Student: The target is a NUDIX domain-containing protein from Actinomycetota.

Target sequence: MAEMETTWDGLPVARERPFACCVIVWREGEHGREFLVLHRLAPGGAGFEDDWAWTPPSGARQPGEKPETAAARELREETGLTLPFTLVPEGAPPGDVALYVAQAPADAEVVLDDEHDRFRWLPLEEAVGSCLPPEVGVGITNASAWLDARATAA

Starting minibinder sequence: MSKEERAAERLREYILENPKSLGQLLADRAYAPFVPKELYEELRRIAKGEGDPREFLRLLIEFYEEYGEEYSGSSFRQLRELFEIVEELLR

Backbone model:
């Protein structure tokens, strides 16, 4: 019998790509776009600010789950948000993460799950820079570039 | 010192340089979706000065053999560095 593939804490994971989804949430701010980044509480703790502390909303795809269903579920679970979103075809490293972008209303209320203790809405450069190592922020860069390309083409 | 002992010591040193960051990485369901519970738990014990680097090496070899191809071309630096220690040992 095939063995169940799971995360470190036993959650089942799809064995076919994409293994995960990431949703880049942005809103229009006074000085341009602001991007949502979340602080992961464990195992580093509330004061931990180094590599892998801050990420966009993201998580593993479950067996049999469509990528867009996983994206919606992760977004709702981690932030309380339900938003329409669009696939960003370039994706995010390591290339096995389906990347989506969603616009939130300026007055969106973020309600974190138990695994996150803080969030920030940050302009592009700060959002990318707060996500370490730099590969973690690439999804934000790719989503922002996608948004810019669509705006120019319109 | 045997190759296994050198590899285990390199792993201990690497973990102690980055204990919280490696913990956050191995617990990241999007970027490390296939991490076995036992591997994560042994890393956490080593980070506290309580673990066994030889047991971590054994678990890491099993993880690499099962999932190394899933991470090899697209792994982040920290996963790549862990797998390089295994690759050198198994060469």
């Amino acid at each position: 019998m095939a063995e169940m593939e799971t995360t470190w804490d036993g959650l089942p994971v799809a064995r076919e790509r994409p293994f995960a989804c990431c949703v880049i949430v942005w809103r229009e701010g006074e000085h341009g776009r602001e991007f949502l980044v979340l602080h992961r509480l464990a195992p580093g703790g509330a004061g931990f600010e180094d590599d892998w502390a801050w990420t966009p909303p993201s998580g593993a795809r479950q067996p049999g789950e469509k990528p867009e269903t996983a994206a919606a579920r992760e977004l709702r679970e981690e932030t309380g948000l339900t938003l329409p979103f669009t696939l960003v075809p370039e994706g995010a490293p390591p290339g096995d993460v389906a990347l989506y972008v969603a616009q939130a209303p300026a007055d969106a209320e973020v309600v974190l799950d138990d695994e996150h203790d803080r969030f920030r809405w940050l302009p592009l450069e700060e959002a990318v820079g707060s996500c370490l190592p730099p590969e973690v922020g690439v999804g934000i860069t790719n989503a922002s570039a996608w948004l810019d390309a669509r705006a120019t083409a319109a | 010192m045997s190759k296994e002992e050198r590899a285990a010591e390199r792993l201990r040193e690497y973990i102690l340089e980055n204990p919280k960051s490696l913990g956050q990485l191995l617990a990241d369901r999007a970027y490390a979706p296939f991490v076995p519970k036992e591997l994560y738990e042994e890393l956490r014990r080593i980070a506290k000065g309580e673990g066994d680097p030889r047991e971590f090496l054994r678990l890491l070899i099993e993880f690499y053999e099962e999932y190394g191809e899933e991470y090899s071309g697209s792994s982040f630096r920290q996963l790549r560095e862990l797998f390089e220690i295994v690759e050198e040992l198994l060469r």

Tutor: Every structure and outcome here is a computed prediction, with no binding measurements behind it.

Student: What happens on mutating the binder's serine 21 to aspartate?

Tutor: The candidate ranks far lower than the starting design. Ser21, in helix 2, lightly brushes the target's Phe48, Asp50, Asp51 and Trp52. The mutant has no reliable pose, so repulsion from those aspartates is only an inference. The starting design remains the template, the best design so far and the base for further mutations.

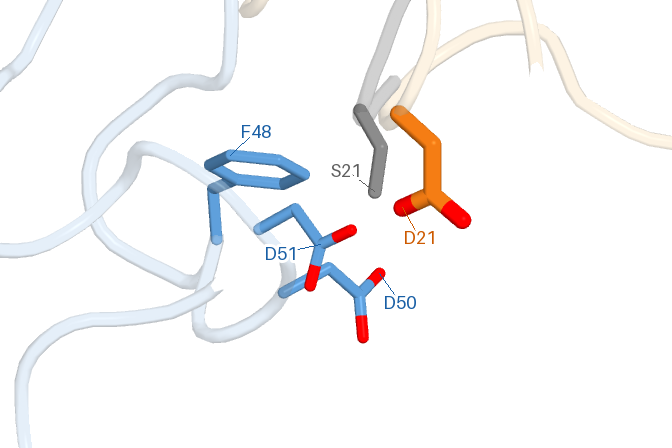
Serine 21 to aspartate, with the old side chain gray, the new one orange, and target residues Phe48, Asp50 and Asp51 blue. Here and below, any dashes link polar atoms that lie close in one sampled model; the text counts only contacts that most of the models share.

Student: And serine 21 to glutamate, with glutamate 66 to threonine?

Tutor: This pair underperforms badly in silico. Glu21 lies against the target's Asp50 and Asp51, and neighbouring binder Lys20 loses its hold on target Gly44. In helix 4, Thr66 removes a like charge near target Glu5 but makes no steady contact. Both acids at position 21 accompany a steep drop, suggesting a charge mismatch, although Thr66 may contribute here.

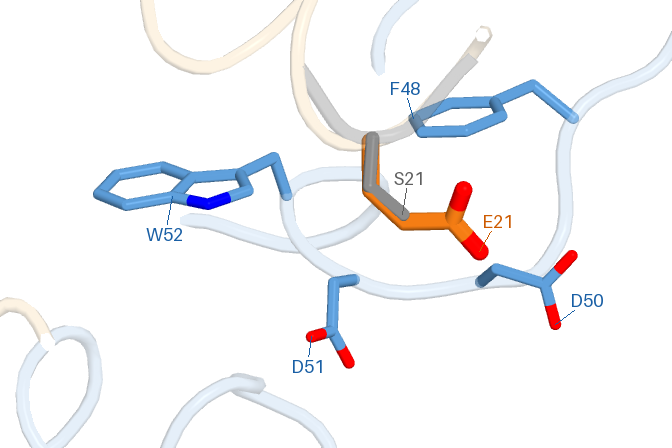
Serine 21 to glutamate, beside target Phe48, Asp50, Asp51 and Trp52.

Student: What about lysine 20 to tyrosine with lysine 37 to threonine?

Tutor: Together they are predicted to weaken binding greatly. In the template, Lys20 of helix 2 hydrogen-bonds to the backbone of target Gly44 and rests against Phe48, while Lys37 of helix 3 only grazes target Trp8. Losing Lys20 seems the likelier cause, but the mutations come together and the candidate cannot be placed with confidence.

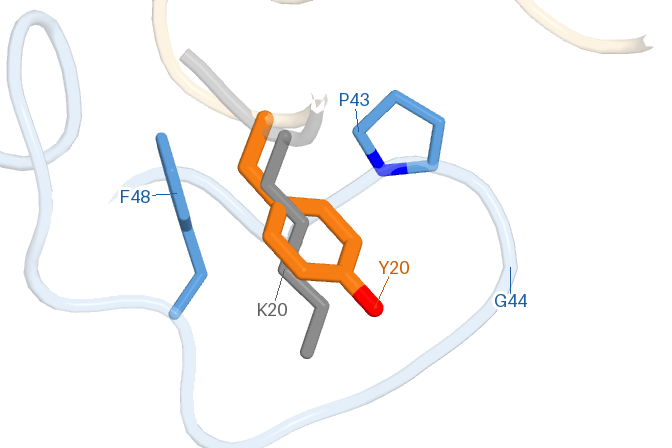
Lysine 20 to tyrosine, near target Pro43, Gly44 and Phe48.

Student: How does leucine 25 to methionine fare?

Tutor: The modelled interface improves. Both side chains reach from helix 2 to the target's Trp52, and flexible, unbranched methionine may fit the ring more comfortably. Nearby, binder Gln24 gains a hydrogen bond to the backbone of target Gly44, though binder Glu70 loses its salt bridge to target Arg15. This candidate becomes the template.

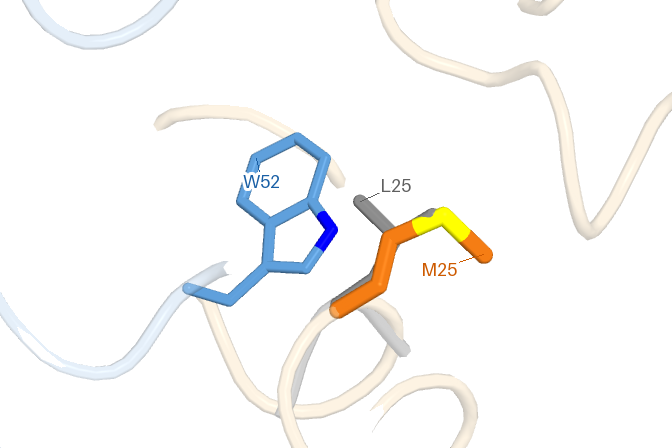
Leucine 25 to methionine, beside target Trp52.

Student: What comes of alanine 27 to proline and serine 75 to glycine?

Tutor: The predicted effect is strongly negative. Ala27, in helix 2, hydrogen-bonds through its backbone to the target's Trp8 and Arg40, and loop residue Ser75 touches target Glu135. Proline could distort the helix and glycine could loosen the loop, but there is no dependable pose to support either explanation.

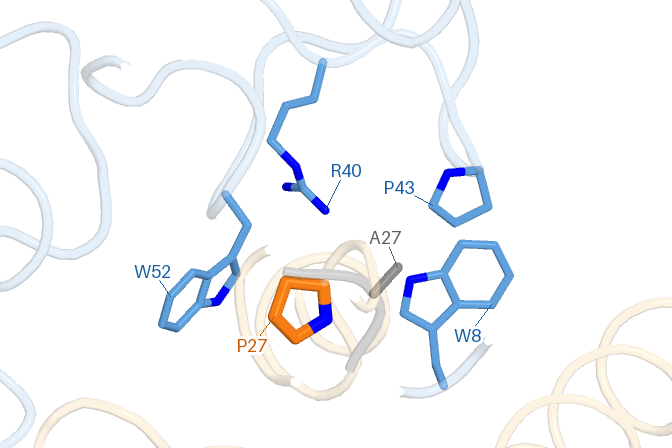
Alanine 27 to proline, with the variant laid onto the template's pose near target Trp8, Arg40, Pro43 and Trp52.

Student: And phenylalanine 34 to tryptophan?

Tutor: It ranks about level with the template, so Phe34 stays. This loop residue lies against the target's Glu5, Val13 and Phe19. Tryptophan keeps those contacts, reaches target Arg15 and pairs its backbone with target Thr6. However, binder Val35 loses its own backbone bond to Thr6, so gains and losses may cancel.

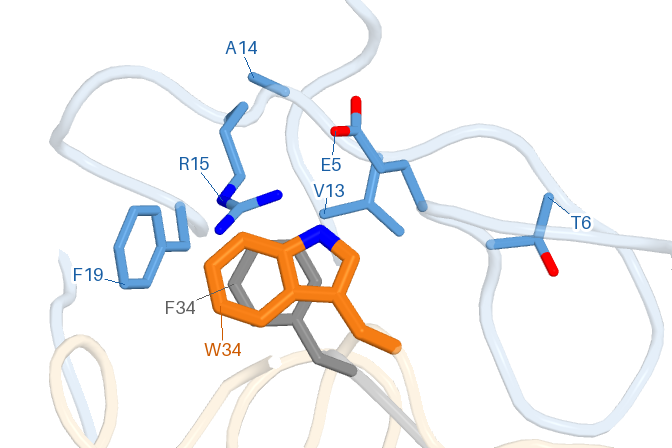
Phenylalanine 34 to tryptophan, among target Glu5, Thr6, Val13, Arg15 and Phe19.

Student: What does glutamine 24 to serine do, together with lysine 37 to arginine?

Tutor: This candidate outperforms the template in silico. Gln24, in helix 2, hydrogen-bonds to the target backbone at Arg40, Gly44 and Trp52, whereas serine simply sits against Trp52. Binder Ser21 now bonds to the backbone of target Asp51, perhaps because the smaller residue lets the helix settle differently. Arg37, like the lysine, just skims target Trp8. Neither mutation can take sole credit, and both carry forward.

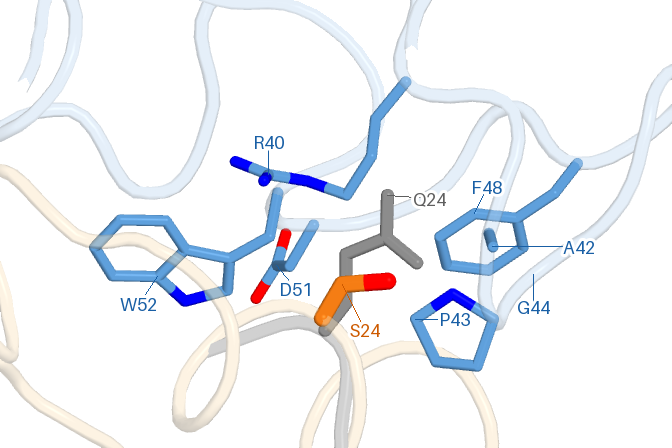
Glutamine 24 to serine, near target Arg40, Gly44, Phe48, Asp51 and Trp52.

Student: How about alanine 30 to leucine with phenylalanine 76 to tyrosine?

Tutor: The candidate ranks much lower and has no trustworthy pose. Both positions are in loops: Ala30 nestles against the target's Ser58 and Gly59, and Phe76 against its Trp52. Leucine may be too bulky so close to a target strand, or the tyrosine hydroxyl may be hard to accommodate.

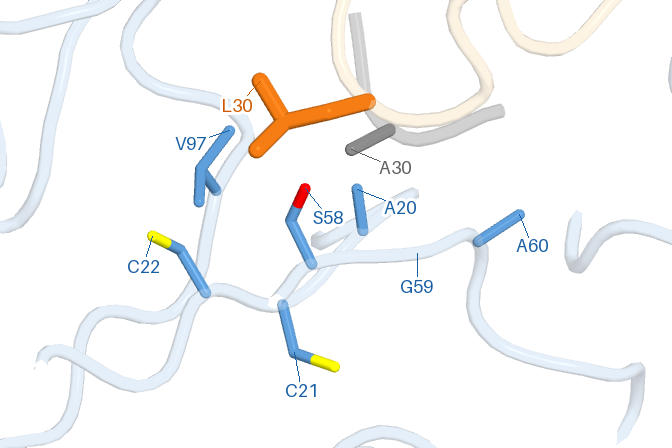
Alanine 30 to leucine, among target Ala20, Cys21, Ser58, Gly59 and Val97.

Student: And arginine 37 to glutamate with tyrosine 40 to phenylalanine?

Tutor: The modelled interface deteriorates sharply. Both helix 3 residues actually gain contacts: Glu37 meets the target's Asp9 and Gly10, and Phe40 keeps target Trp8 while adding Pro43. But an acid beside Asp9 is plausibly unfavorable, and binder Ser21 loses its bond to target Asp51. The missing tyrosine hydroxyl could matter too.

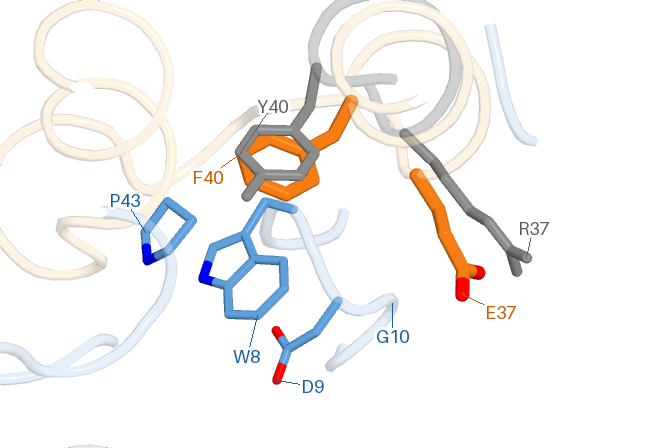
Arginine 37 to glutamate and tyrosine 40 to phenylalanine, near target Trp8, Asp9, Gly10 and Pro43.

Student: What if tyrosine 40 to phenylalanine comes with serine 24 to aspartate?

Tutor: Binding is predicted to weaken substantially. In the template, Ser24 touches target Trp52 and Tyr40 touches target Trp8; the candidate's placement is too uncertain to give new contacts. Burying a charge beside Trp52 could be costly. Phe40 is also suspect, since both candidates carrying it drop, but neither isolates it.

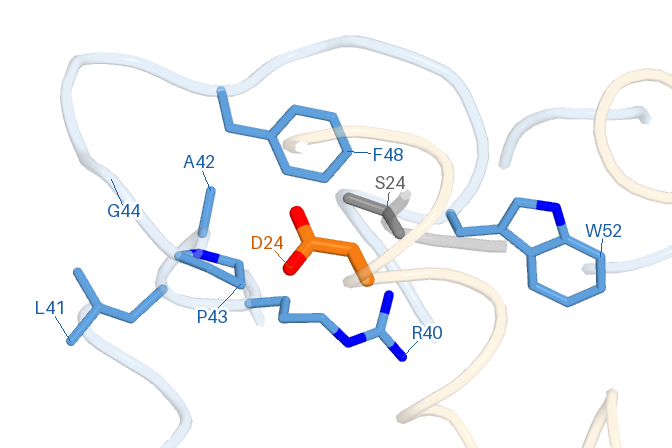
Serine 24 to aspartate, near target Arg40, Pro43, Phe48 and Trp52.

Student: What follows from alanine 32 to phenylalanine and glutamine 78 to glutamate?

Tutor: The predicted effect is positive, and both mutations join the template. Loop residue Ala32 has no steady contact, while Phe32 reaches the target's Trp52. In helix 5, Glu78 keeps glutamine's hydrogen bond to Trp52 but loses the one to target Asp51, now a like-charged neighbour. Binder Tyr31 also gains a bond to the backbone of target Ala92. The added aromatic packing may outweigh the repulsion, though the two effects cannot be separated.

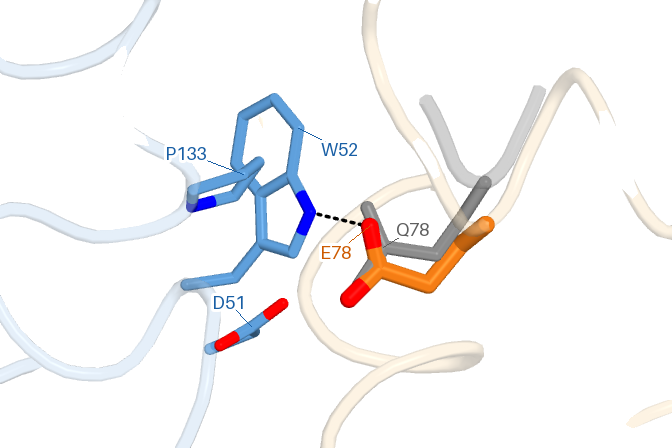
Glutamine 78 to glutamate, beside target Asp51, Trp52 and Pro133.

Student: And aspartate 28 to methionine with phenylalanine 34 to lysine?

Tutor: This loop pair underperforms by a wide margin in silico. Met28 still touches the target's Arg40 and Trp52 but cannot form aspartate's salt bridge to Arg40. Lys34 stays against target Val13 and Phe19 and gains a salt bridge to Glu5. Yet the binder shifts, and its Lys20 and Ser21 lose contacts. Asp28, the ring at 34, or both may help set the pose.

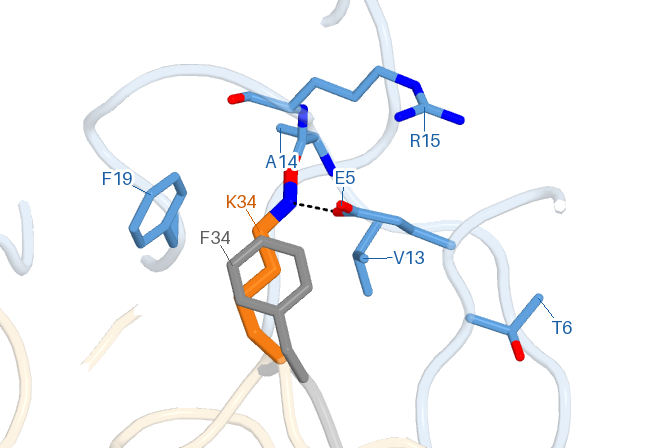
Phenylalanine 34 to lysine, near target Glu5, Val13, Ala14 and Phe19.

Student: How does alanine 30 to leucine do alongside phenylalanine 34 to tyrosine?

Tutor: It ranks far below the template. Leu30 extends beyond target Ser58 to Ala20, Cys21, Cys22 and Val97. Tyr34 keeps the old ring's contacts and bonds to the backbone of target Ala14. Meanwhile, binder Tyr31 loses its bond to target Ala92. Both Leu30 candidates fall steeply, which hints that bulk here displaces the loop, although each carries a second mutation.

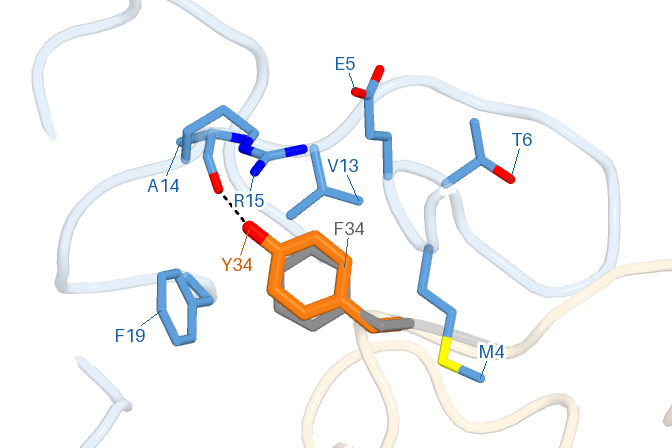
Phenylalanine 34 to tyrosine, among target Met4, Glu5, Val13, Ala14 and Phe19.

Student: What about arginine 29 to tyrosine with glutamate 78 to valine?

Tutor: A large loss of binding is predicted, with no convincing pose. Arg29 reaches from the loop to form salt bridges with the target's Asp9 and Glu115, which neutral tyrosine cannot replace. Nor can valine's side chain supply Glu78's hydrogen bond to target Trp52. Either loss could be responsible.

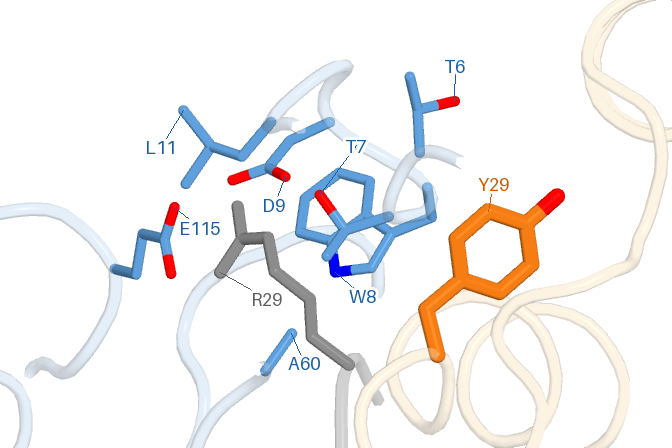
Arginine 29 to tyrosine, near target Thr7, Asp9, Leu11 and Glu115.

Student: And leucine 26 to lysine with glutamate 78 to isoleucine?

Tutor: The predicted effect is severely negative, and the binder's position is unresolved. Leu26, in helix 2, hardly meets target Trp8, so lysine might instead disturb the binder's own packing. Isoleucine, like valine, removes the polar group facing target Trp52, and its branched shape is less suited to a helix.

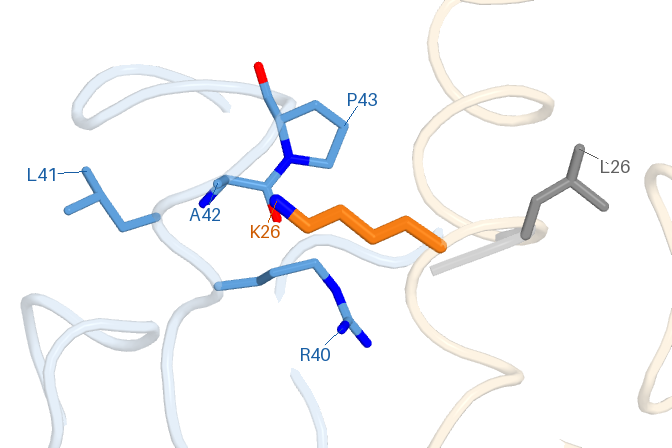
Leucine 26 to lysine, with the variant laid onto the template's pose near target Arg40, Leu41, Ala42 and Pro43.

Student: What do serine 74 to methionine and serine 75 to lysine bring?

Tutor: Predicted binding is essentially unchanged, and the template stands. Met74 makes fuller contact with the target's Pro94 than serine does. Lys75 gives up serine's hydrogen bond to target Glu135 and scarcely reaches it, despite the opposite charge. These loop changes may offset each other.

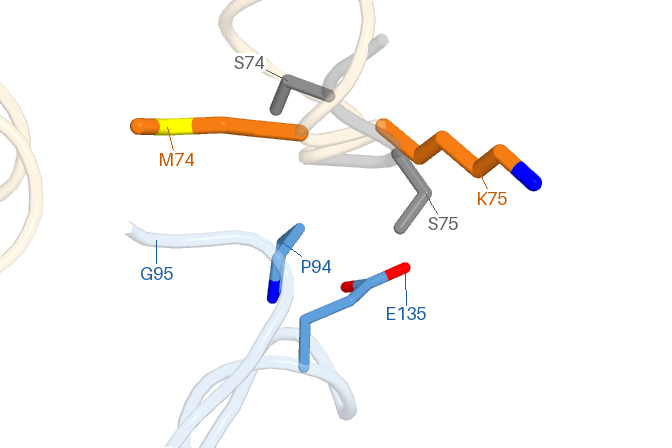
Serine 74 to methionine and serine 75 to lysine, near target Pro94, Gly95 and Glu135.

Student: And arginine 37 to histidine with serine 75 to asparagine?

Tutor: The candidate roughly matches the template in silico, and neither mutation is kept. Arg37 hydrogen-bonds to the backbone of target Asp9 in this template, while histidine bonds to that of Trp8. Asn75 loses the bond to target Glu135, which again seems dispensable.

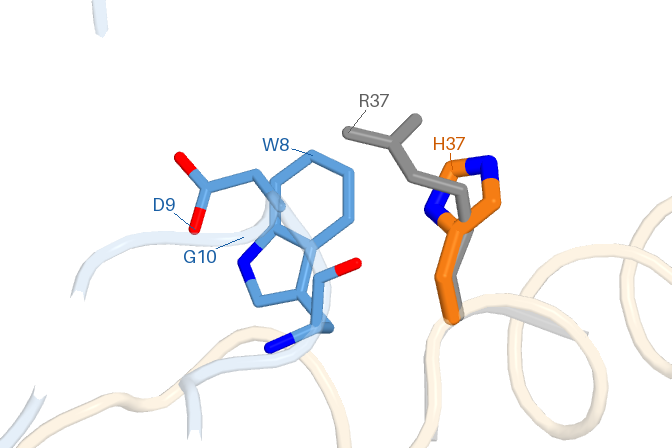
Arginine 37 to histidine, beside target Trp8, Asp9 and Gly10.

Student: What happens with methionine 25 to alanine and alanine 27 to glycine?

Tutor: The modelled interface deteriorates greatly. Ala25 still touches target Trp52, with less side chain to offer. Gly27 keeps the backbone bond to target Trp8 but loses the packing against it. The binder's Ser21 and Tyr31 also lose their bonds to the target backbone. Thinner cover for both tryptophans, or a floppier helix 2, could explain the drop.

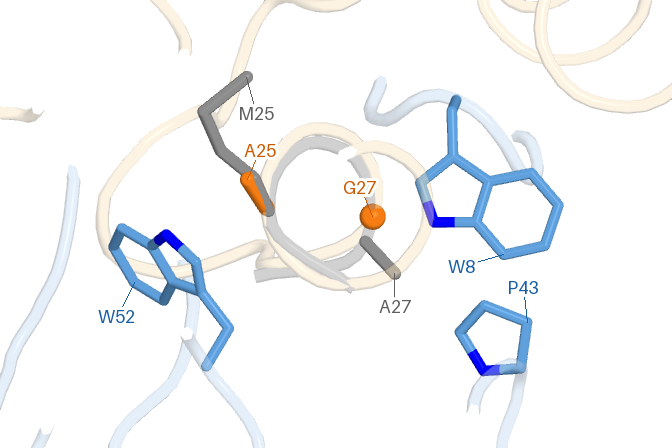
Methionine 25 to alanine and alanine 27 to glycine, near target Trp8, Pro43 and Trp52.

Student: Which design comes out best overall?

Tutor: The one combining leucine 25 to methionine, glutamine 24 to serine, lysine 37 to arginine, alanine 32 to phenylalanine and glutamine 78 to glutamate. It ranks far higher than the start, and its interface is predicted with confidence.

Final sequence: MSKEERAAERLREYILENPKSLGSMLADRAYFPFVPRELYEELRRIAKGEGDPREFLRLLIEFYEEYGEEYSGSSFRELRELFEIVEELLR

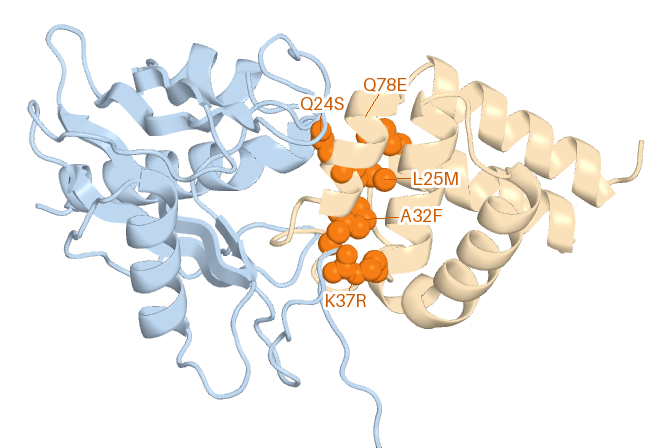
The whole final complex, with the target pale blue, the binder pale orange and side chains that differ from the start as orange spheres.

Student: So what does this target want from a binder?

Tutor: The predictions favor an interface carried by helix 2 and the following loop, covering the target's Trp52 and Trp8. Around Trp52 they favor methionine at binder position 25, the only gain traced to a single mutation, along with a small serine at 24, aromatic rings at 31, 32 and 76, and a hydrogen-bonding side chain at 78. Trp8 is met by the binder's Ala27, Val35 and Tyr40.

In the loop, they favor an acid at 28 for target Arg40, arginine at 29 for target Asp9 and Glu115, a small residue at 30, and phenylalanine or tryptophan at 34. Binder Lys20 and Ser21 add hydrogen bonds to the target backbone, while positions 74 and 75 tolerate some variety.

They disfavor acids at 21 and, less certainly because the mutations come in pairs, acids at 24 or 37, proline or glycine at 27, leucine at 30, and branched hydrophobic residues at 78. Extra contacts alone are a poor guide, since several candidates gain them and still rank far lower.